Design review of a minibinder against a Bacillaceae DUF1798 protein

The starting design is a 63-residue minibinder that lays two helices against a DUF1798 domain-containing protein from Bacillaceae.

Target: MKDYKELLQLTQKLLSYVDTLSLKYIQVRETGESGDFFGEVKPFADEVKEVNDEWKKQAYEWIKDVGPKNLYHQQIDSASEHIETISVQAFFPNTSRSRFNDVVASAKFILTSIIHEIEGESLK

Starting design: DLEKIIEVFEDLEWFKRIFVRIYKRVLEEGKKNGEDDGEVDEDLKDVVDIFEPIAKEILKKLQ

Folding the sequences together gives this model.
């Protein structure tokens, strides 16, 4: 029986990255100092991208295998794109606060929805 | 040499993917929120101001 443990771990990892990026954005807004591109921004964004790409692949397979009622390919696409953009924007103080917060909330909603679906499956 | 050129090209592809996505989102959100062209232009300038120095850092690898 497939239990999707790897997808669950990847989804939890992405949620952790989103929380880290939210804290970084708060710090950057307070100091006004943007992140160093090659020393900080690109290495972290690349780390996130590696997990994000594998998550997207496994999330598509999960939707195909399971057919959850309220989760679709378009939401996976949207969350993946949002995570990619905030992985850079969080490091810059002139990123719009309201746009950044909206993107974070949208991504977290999808990530937590998937966690709940998978955890509900393993309790069965 | 060829390895540096390839690395710079890969970094520029990385740059283009992120910049274009953020740039388009600013345009689309500005239209949905009813912002005038001046407000959208200021938001886009902020995006360019972030990414222009990044492009220069990437291109320095060829020097």
């Amino acid at each position: 029986m497939k239990d999707y443990k790897e997808l669950l771990q990847l989804t939890q990892k992405l949620l952790s990255y989103v929380d880290t990026l939210s804290l970084k954005y708060i710090q950057v807004r307070e100091t006004g100092e943007s992140g160093d591109f090659f020393g900080e921004v690109k290495p972290f964004a690349d780390e996130v991208k590696e997990v994000n790409d594998e998550w997207k692949k496994q999330a598509y397979e999960w939707i195909k295998d399971v057919g959850p009622k309220n989760l679709y390919h378009q939401q996976i696409d949207s969350a993946s794109e949002h995570i990619e953009t905030i992985s850079v924007q969080a490091f810059f103080p002139n990123t719009s606060r309201s746009r950044f917060n909206d993107v974070v909330a949208s991504a977290k909603f999808i990530l937590t929805s998937i966690i709940h679906e998978i955890e509900g499956e393993s309790l069965k | 040499d060829l390895e540096k050129i390839i690395e710079v090209f890969e970094d520029l592809e990385w740059f283009k993917r992120i910049f274009v996505r953020i740039y388009k989102r600013v345009l689309e959100e500005g239209k949905k929120n009813g912002e005038d062209d001046g407000e959208v232009d200021e938001d886009l300038k902020d995006v360019v101001d972030i990414f222009e120095p990044i492009a220069k850092e990437i291109l320095k690898k060829l020097q």

The binder's first helix runs along target Glu81, Glu84, Thr85, Val88 and Gln89. Its second helix covers loops bearing target Phe37, Phe38, Phe92 and Asn94, while binder Glu29, Glu35 and Asp43 gather around target Arg99. All structures and changes in binding described here are predictions, not measurements. Each trial edits the incumbent, the best design so far.

The first trial, D43E, lengthens a second-helix aspartate that forms a salt bridge with target Arg99. The ranking is about level, and the edit is not kept. Glutamate preserves the bridge and also rests against the arginine, so either acid seems adequate.

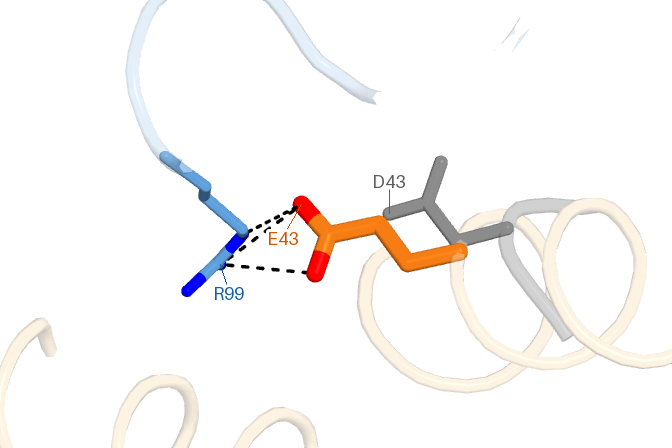
D43E beside target Arg99, with the old side chain gray, the new one orange and target residues blue. Only one of the repeated predictions is pictured each time, with dashes for its possible hydrogen bonds; the text goes by what most predictions agree on, which may be fewer bonds.

I18V shortens a first-helix isoleucine lying on target Glu84 and Val88, while I58E puts an acid in place of a second-helix isoleucine touching target Phe37. The pair ranks worse. No reliable pose emerges; lost nonpolar packing at either position could be responsible.

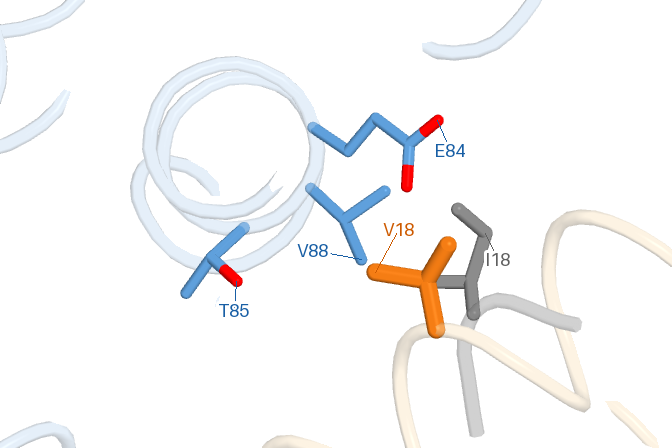
I18V with target Glu84, Thr85 and Val88.

D46L replaces a second-helix aspartate that only grazes target Asn94. Predicted binding is essentially unchanged, and the incumbent stays. Leucine grazes the same residue, apparently finding little to pack against, and binder Ile50 loses its own contact with that asparagine.

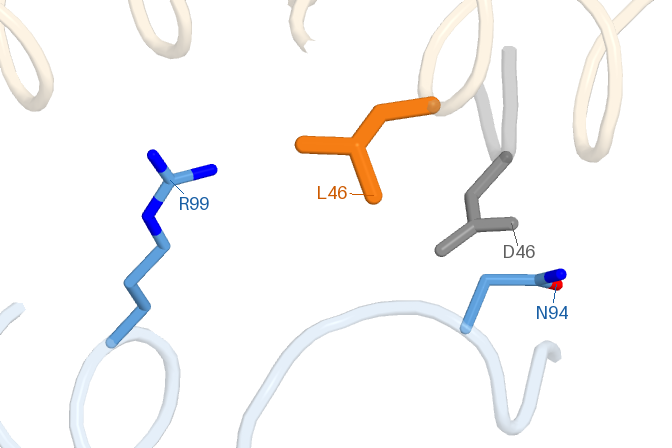
D46L with target Asn94 and Arg99.

I22N and R25Y alter the first helix, where Ile22 sits against target Thr85 and Gln89, and binder Arg25 hydrogen-bonds to that threonine. The result is a large predicted loss. The variant cannot be placed with confidence, and the effects of the two edits cannot be separated.

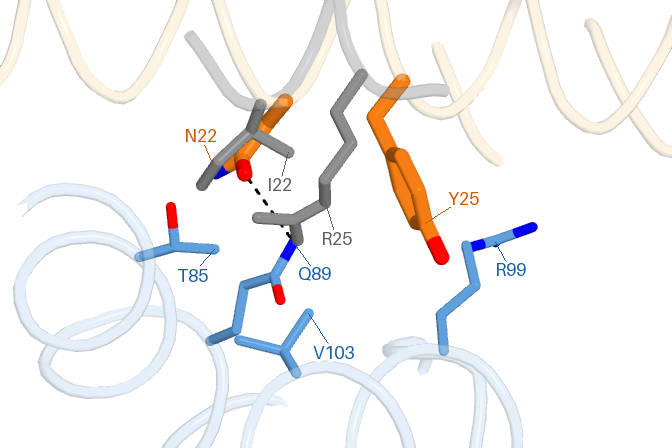
I22N and R25Y with target Thr85, Gln89, Arg99 and Val103.

I50E puts a charge where a second-helix isoleucine meets target Phe92 and Asn94. It is inferior by the score. The pose is uncertain, but a carboxylate beside an aromatic ring would plausibly shed water without gaining a charged partner.

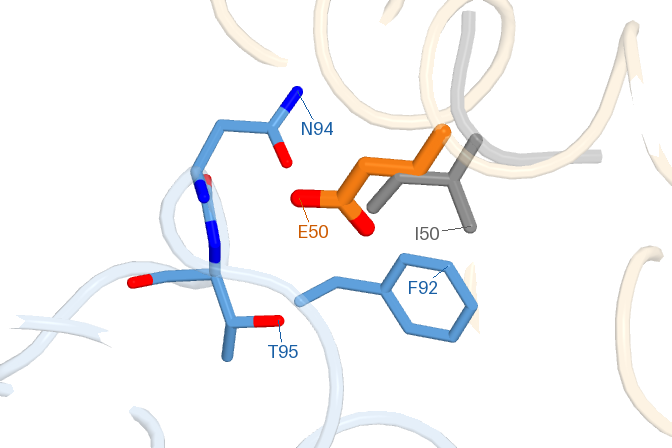
I50E laid onto the earlier design's pose, with target Phe92, Asn94 and Thr95.

I18G removes the side chain resting on target Glu84 and Val88. This is expected to reduce affinity sharply. There is no dependable pose to inspect, though glycine probably both sacrifices packing and loosens the helix.

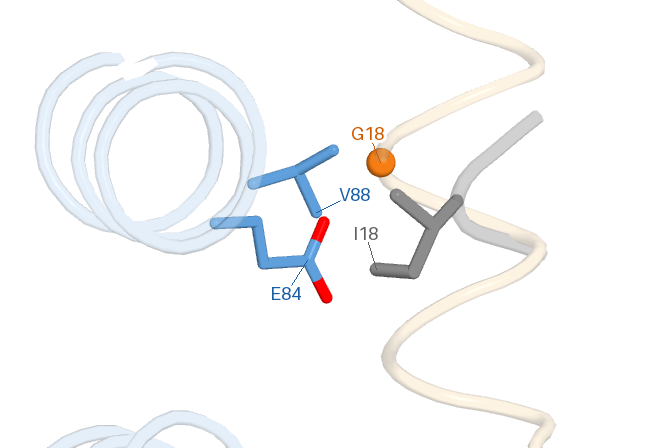
I18G with target Glu84 and Val88.

P53Y replaces a second-helix proline that has no consistent contact with the target. It ranks far better and becomes the incumbent. The tyrosine lies against target Phe37 and Phe92. Elsewhere, binder Arg25 gains a hydrogen bond to target His82, binder Val26 reaches target Arg99, and binder Glu57 moves from target Phe38 to Phe37. The ring likely fills out an aromatic cluster, and removing proline may also steady the helix.

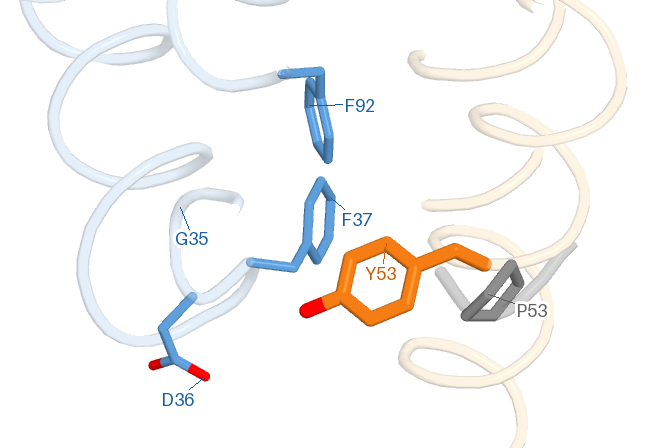
P53Y with target Gly35, Asp36, Phe37 and Phe92.

Y53V and E57R exchange that tyrosine for valine and reverse the charge of the glutamate touching target Phe37. Together they are far inferior by the score. Valine makes no lasting contact, the arginine lies on target Phe38, and binder Trp14 regains a hydrogen bond to target Asp46. Losing the ring is a likely cause, although the charge reversal may contribute.

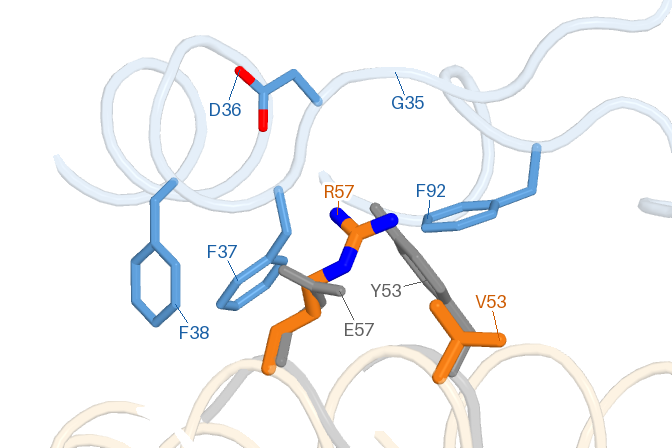
Y53V and E57R with target Gly35, Asp36, Phe37, Phe38 and Phe92.

V40A trims a second-helix valine that just brushes target Arg99. A predicted loss follows. Alanine has no steady contact, and binder Arg25 loses its bond to target His82, though binder Asp11 and Trp14 pick up contacts. These scattered changes offer no clear explanation.

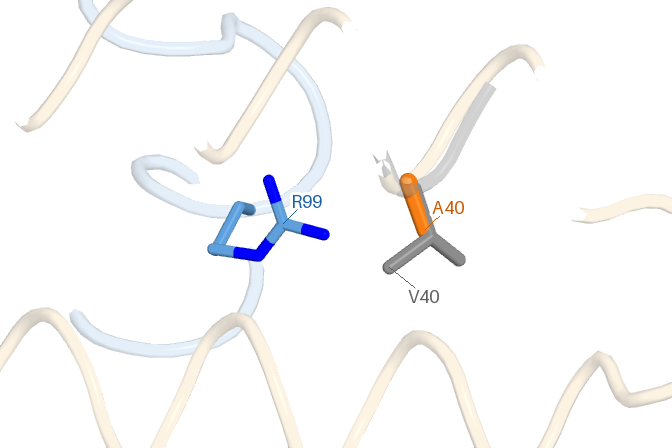
V40A with target Arg99.

W14F shrinks a first-helix tryptophan touching target Phe37, Ala45, Lys49 and Val88, and K61E reverses the charge of a second-helix lysine on target Phe38. The pair is superior by the score, and both edits are carried forward. Of those partners, binder Phe14 keeps only target Lys49, while binder Glu61 stays on target Phe38. Binder Arg25 loses its bond to target His82. The smaller ring may leave its neighbors more room, or the new charge may help; neither edit is tested alone.

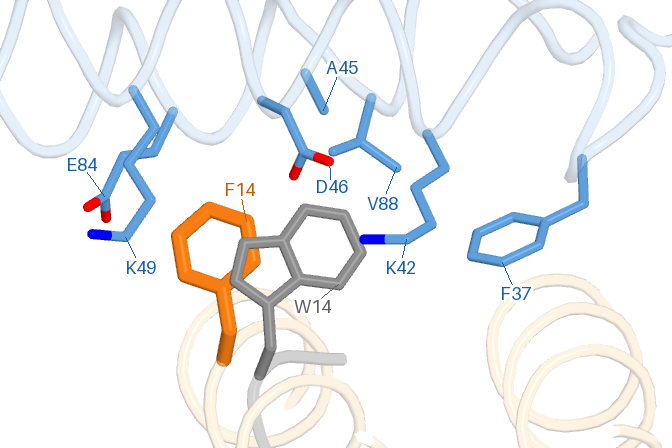
W14F with target Phe37, Lys42, Ala45, Asp46, Lys49, Glu84 and Val88.

I58T puts a smaller, polar residue in place of the isoleucine against target Phe37. It ranks far worse. Threonine only skims target Phe37 and Phe38, and added packing between binder Glu29 and target Arg99 does not compensate. The position appears to need nonpolar bulk, consistent with the earlier pair containing I58E.

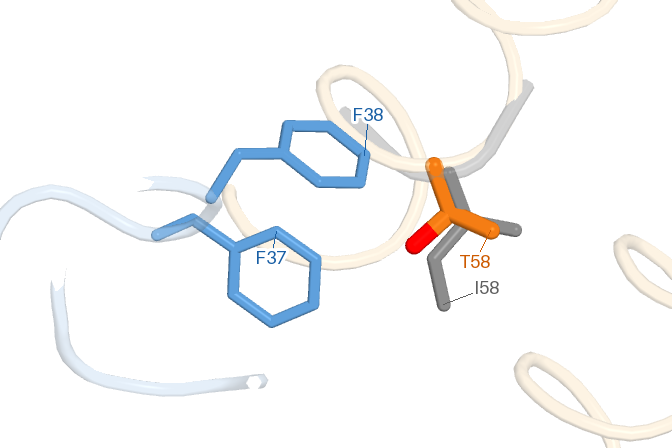
I58T with target Phe37 and Phe38.

E57G strips away the second-helix side chain lying along target Phe37. The predicted loss is large. Glycine scarcely reaches target Phe38, binder Ile50 leaves target Asn94, and binder Tyr53 loses both its contact with target Phe92 and a hydrogen bond it makes in the incumbent to the backbone of target Phe37. The first helix gains some packing, but binder Asp11 nears the like-charged target Asp46. A more flexible helix may no longer hold the tyrosine in place.

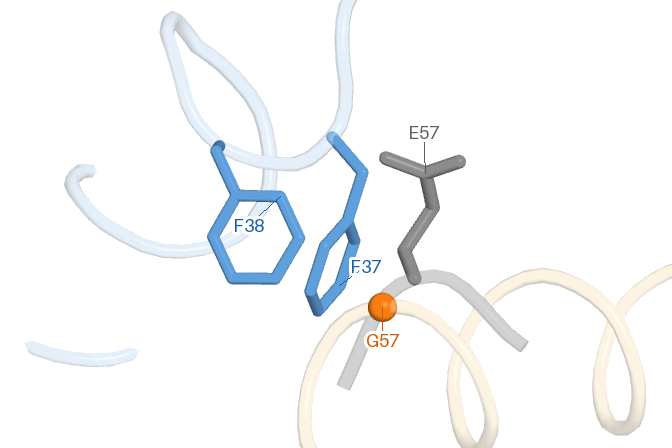
E57G with target Phe37 and Phe38.

D46I returns to binder Asp46, which in this incumbent rests against target Asn94. The edit is expected to reduce affinity greatly. Isoleucine keeps that contact, while binder Phe19 leaves target Val88 and binder Phe14 meets target Glu84. Leucine is tolerated in the starting design, so branching near the backbone or the changed surroundings may matter more than nonpolarity itself.

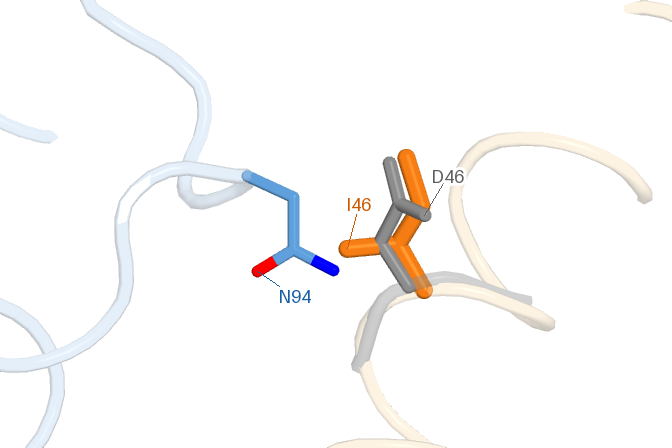
D46I with target Asn94.

I22T swaps the isoleucine on target Thr85 and Gln89 for a smaller residue with similar branching. It ranks about the same and is not adopted. Threonine makes only glancing contact with both, and binder Phe51 replaces binder Phe19 against target Val88. New contacts from binder Phe14 to target Glu84 and binder Arg25 to target Val103 may offset the lighter packing.

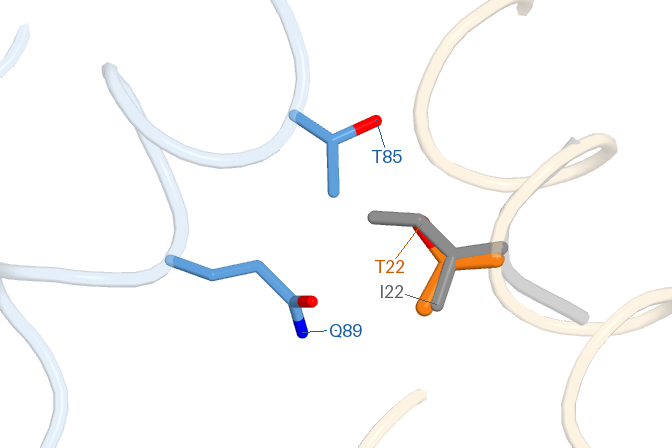
I22T with target Thr85 and Gln89.

R21Y replaces the first-helix arginine paired with target Glu81 and Glu84, and Y53N replaces the tyrosine on target Phe37 and Phe92. This variant is far inferior by the score. Its placement is unresolved, and giving up the salt bridges, the aromatic packing or both could account for the result.

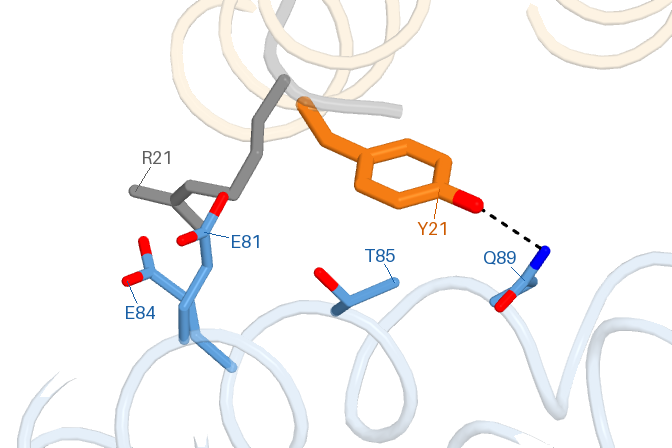
R21Y with target Glu81, Glu84, Thr85 and Gln89.

F15L changes a first-helix phenylalanine that the incumbent sets among target Phe37, Ala45 and Val88. It brings a large predicted loss. Leucine holds none of these contacts, binder Tyr53 comes away from target Phe37, and binder Phe19 leaves target Val88. Binder Arg17 also approaches the like-charged target Lys49. The ring seems to support the seating of both helices.

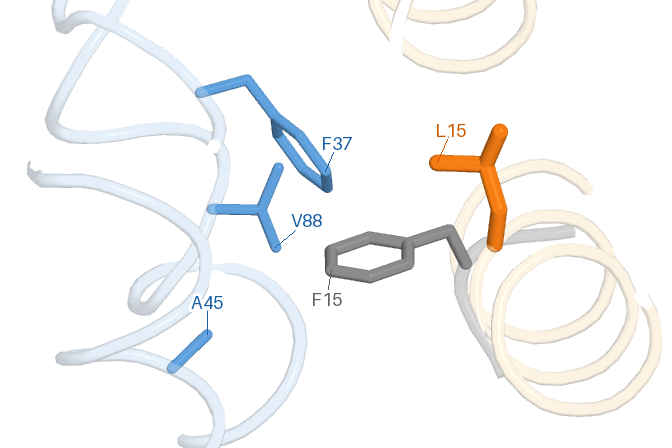
F15L with target Phe37, Ala45 and Val88.

D46N turns the binder aspartate against target Asn94 into its neutral amide. It is expected to enhance affinity and joins the incumbent. Asparagine keeps the packing and adds a hydrogen bond to the backbone of target Asn94. The likely advantage is that an amide can donate a hydrogen bond, which the side chains of charged aspartate, leucine and isoleucine cannot.

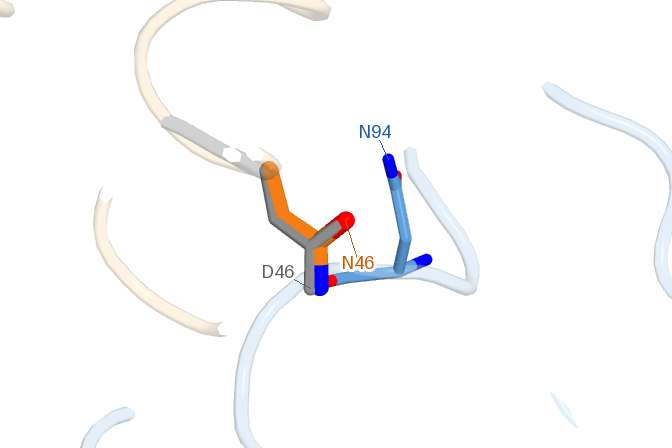
D46N with target Asn94.

I22L moves the branch point of the side chain touching target Thr85 and Gln89. The design ranks far worse. Leucine retains only target Gln89. Since threonine is tolerated here, branching close to the backbone may matter more than nonpolar bulk.

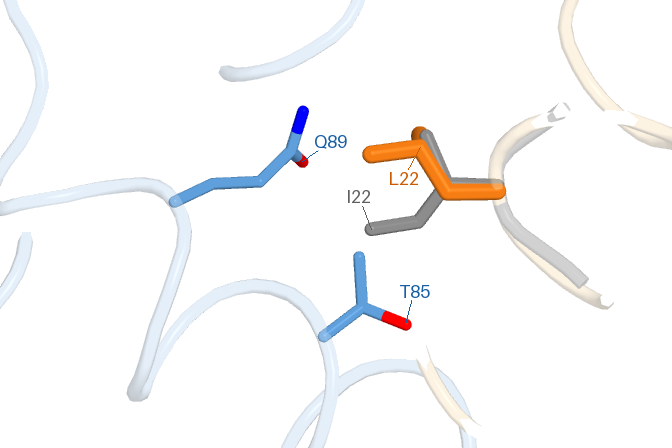
I22L with target Thr85 and Gln89.

I22L and R25Y combine that same swap with replacement of the arginine now resting on target Val103. The predicted loss is again large. The pose shifts, with leucine touching target Thr85 and Gln89 and tyrosine touching target Thr85. Binder Phe14 moves from target Lys49 to target Phe37, Lys42 and Ala45, while binder Phe15 loses target Phe37 and Val88. Unseating that ring may contribute, but I22L is costly alone, so the tyrosine's share is unknown.

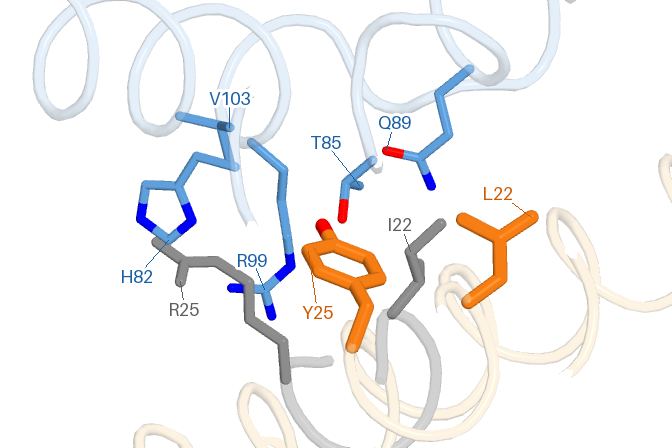
I22L and R25Y with target His82, Thr85, Gln89, Arg99 and Val103.

The best design overall carries W14F, D46N, P53Y and K61E. It ranks far better than the start, and its interface is predicted with confidence.

Final design: DLEKIIEVFEDLEFFKRIFVRIYKRVLEEGKKNGEDDGEVDEDLKNVVDIFEYIAKEILKELQ

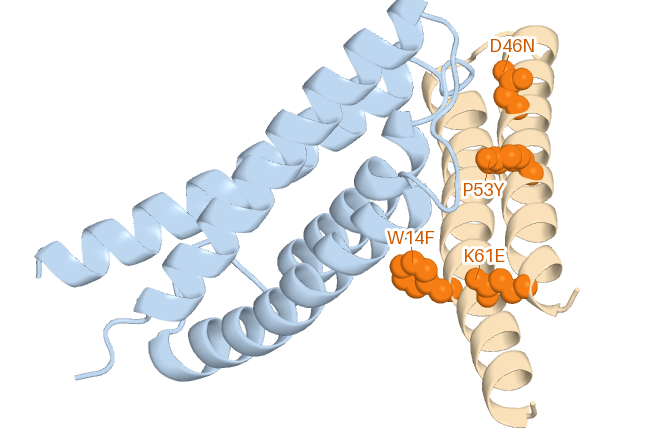
The final complex, with the target pale blue, the binder pale orange and the side chains that differ from the start as orange spheres.

Against this target, the predictions favor aromatic and nonpolar cover over target Phe37, Phe92 and Val88. On the binder, that means phenylalanine at 15, tyrosine at 53, which also bonds to the target backbone, and isoleucines at 50 and 58; binder Phe19 and Ile54 share this patch but are untested. They also favor isoleucine at binder position 18, a residue branched near the backbone at 22, valine over alanine at 40, and an amide at 46 to meet the backbone of target Asn94. Binder Phe14 and Glu61 are supported only as a pair.

Around this core, the favored design matches charges: binder Arg17 and Arg21 face the acidic patch at target Glu81 and Glu84, and binder acids face target Lys42 and Arg99, although no trial isolates the value of these bridges. The predictions argue against glycine at binder positions 18 and 57, polar or charged replacements at 50 and 58, leucine at 15 or 22, and isoleucine at 46.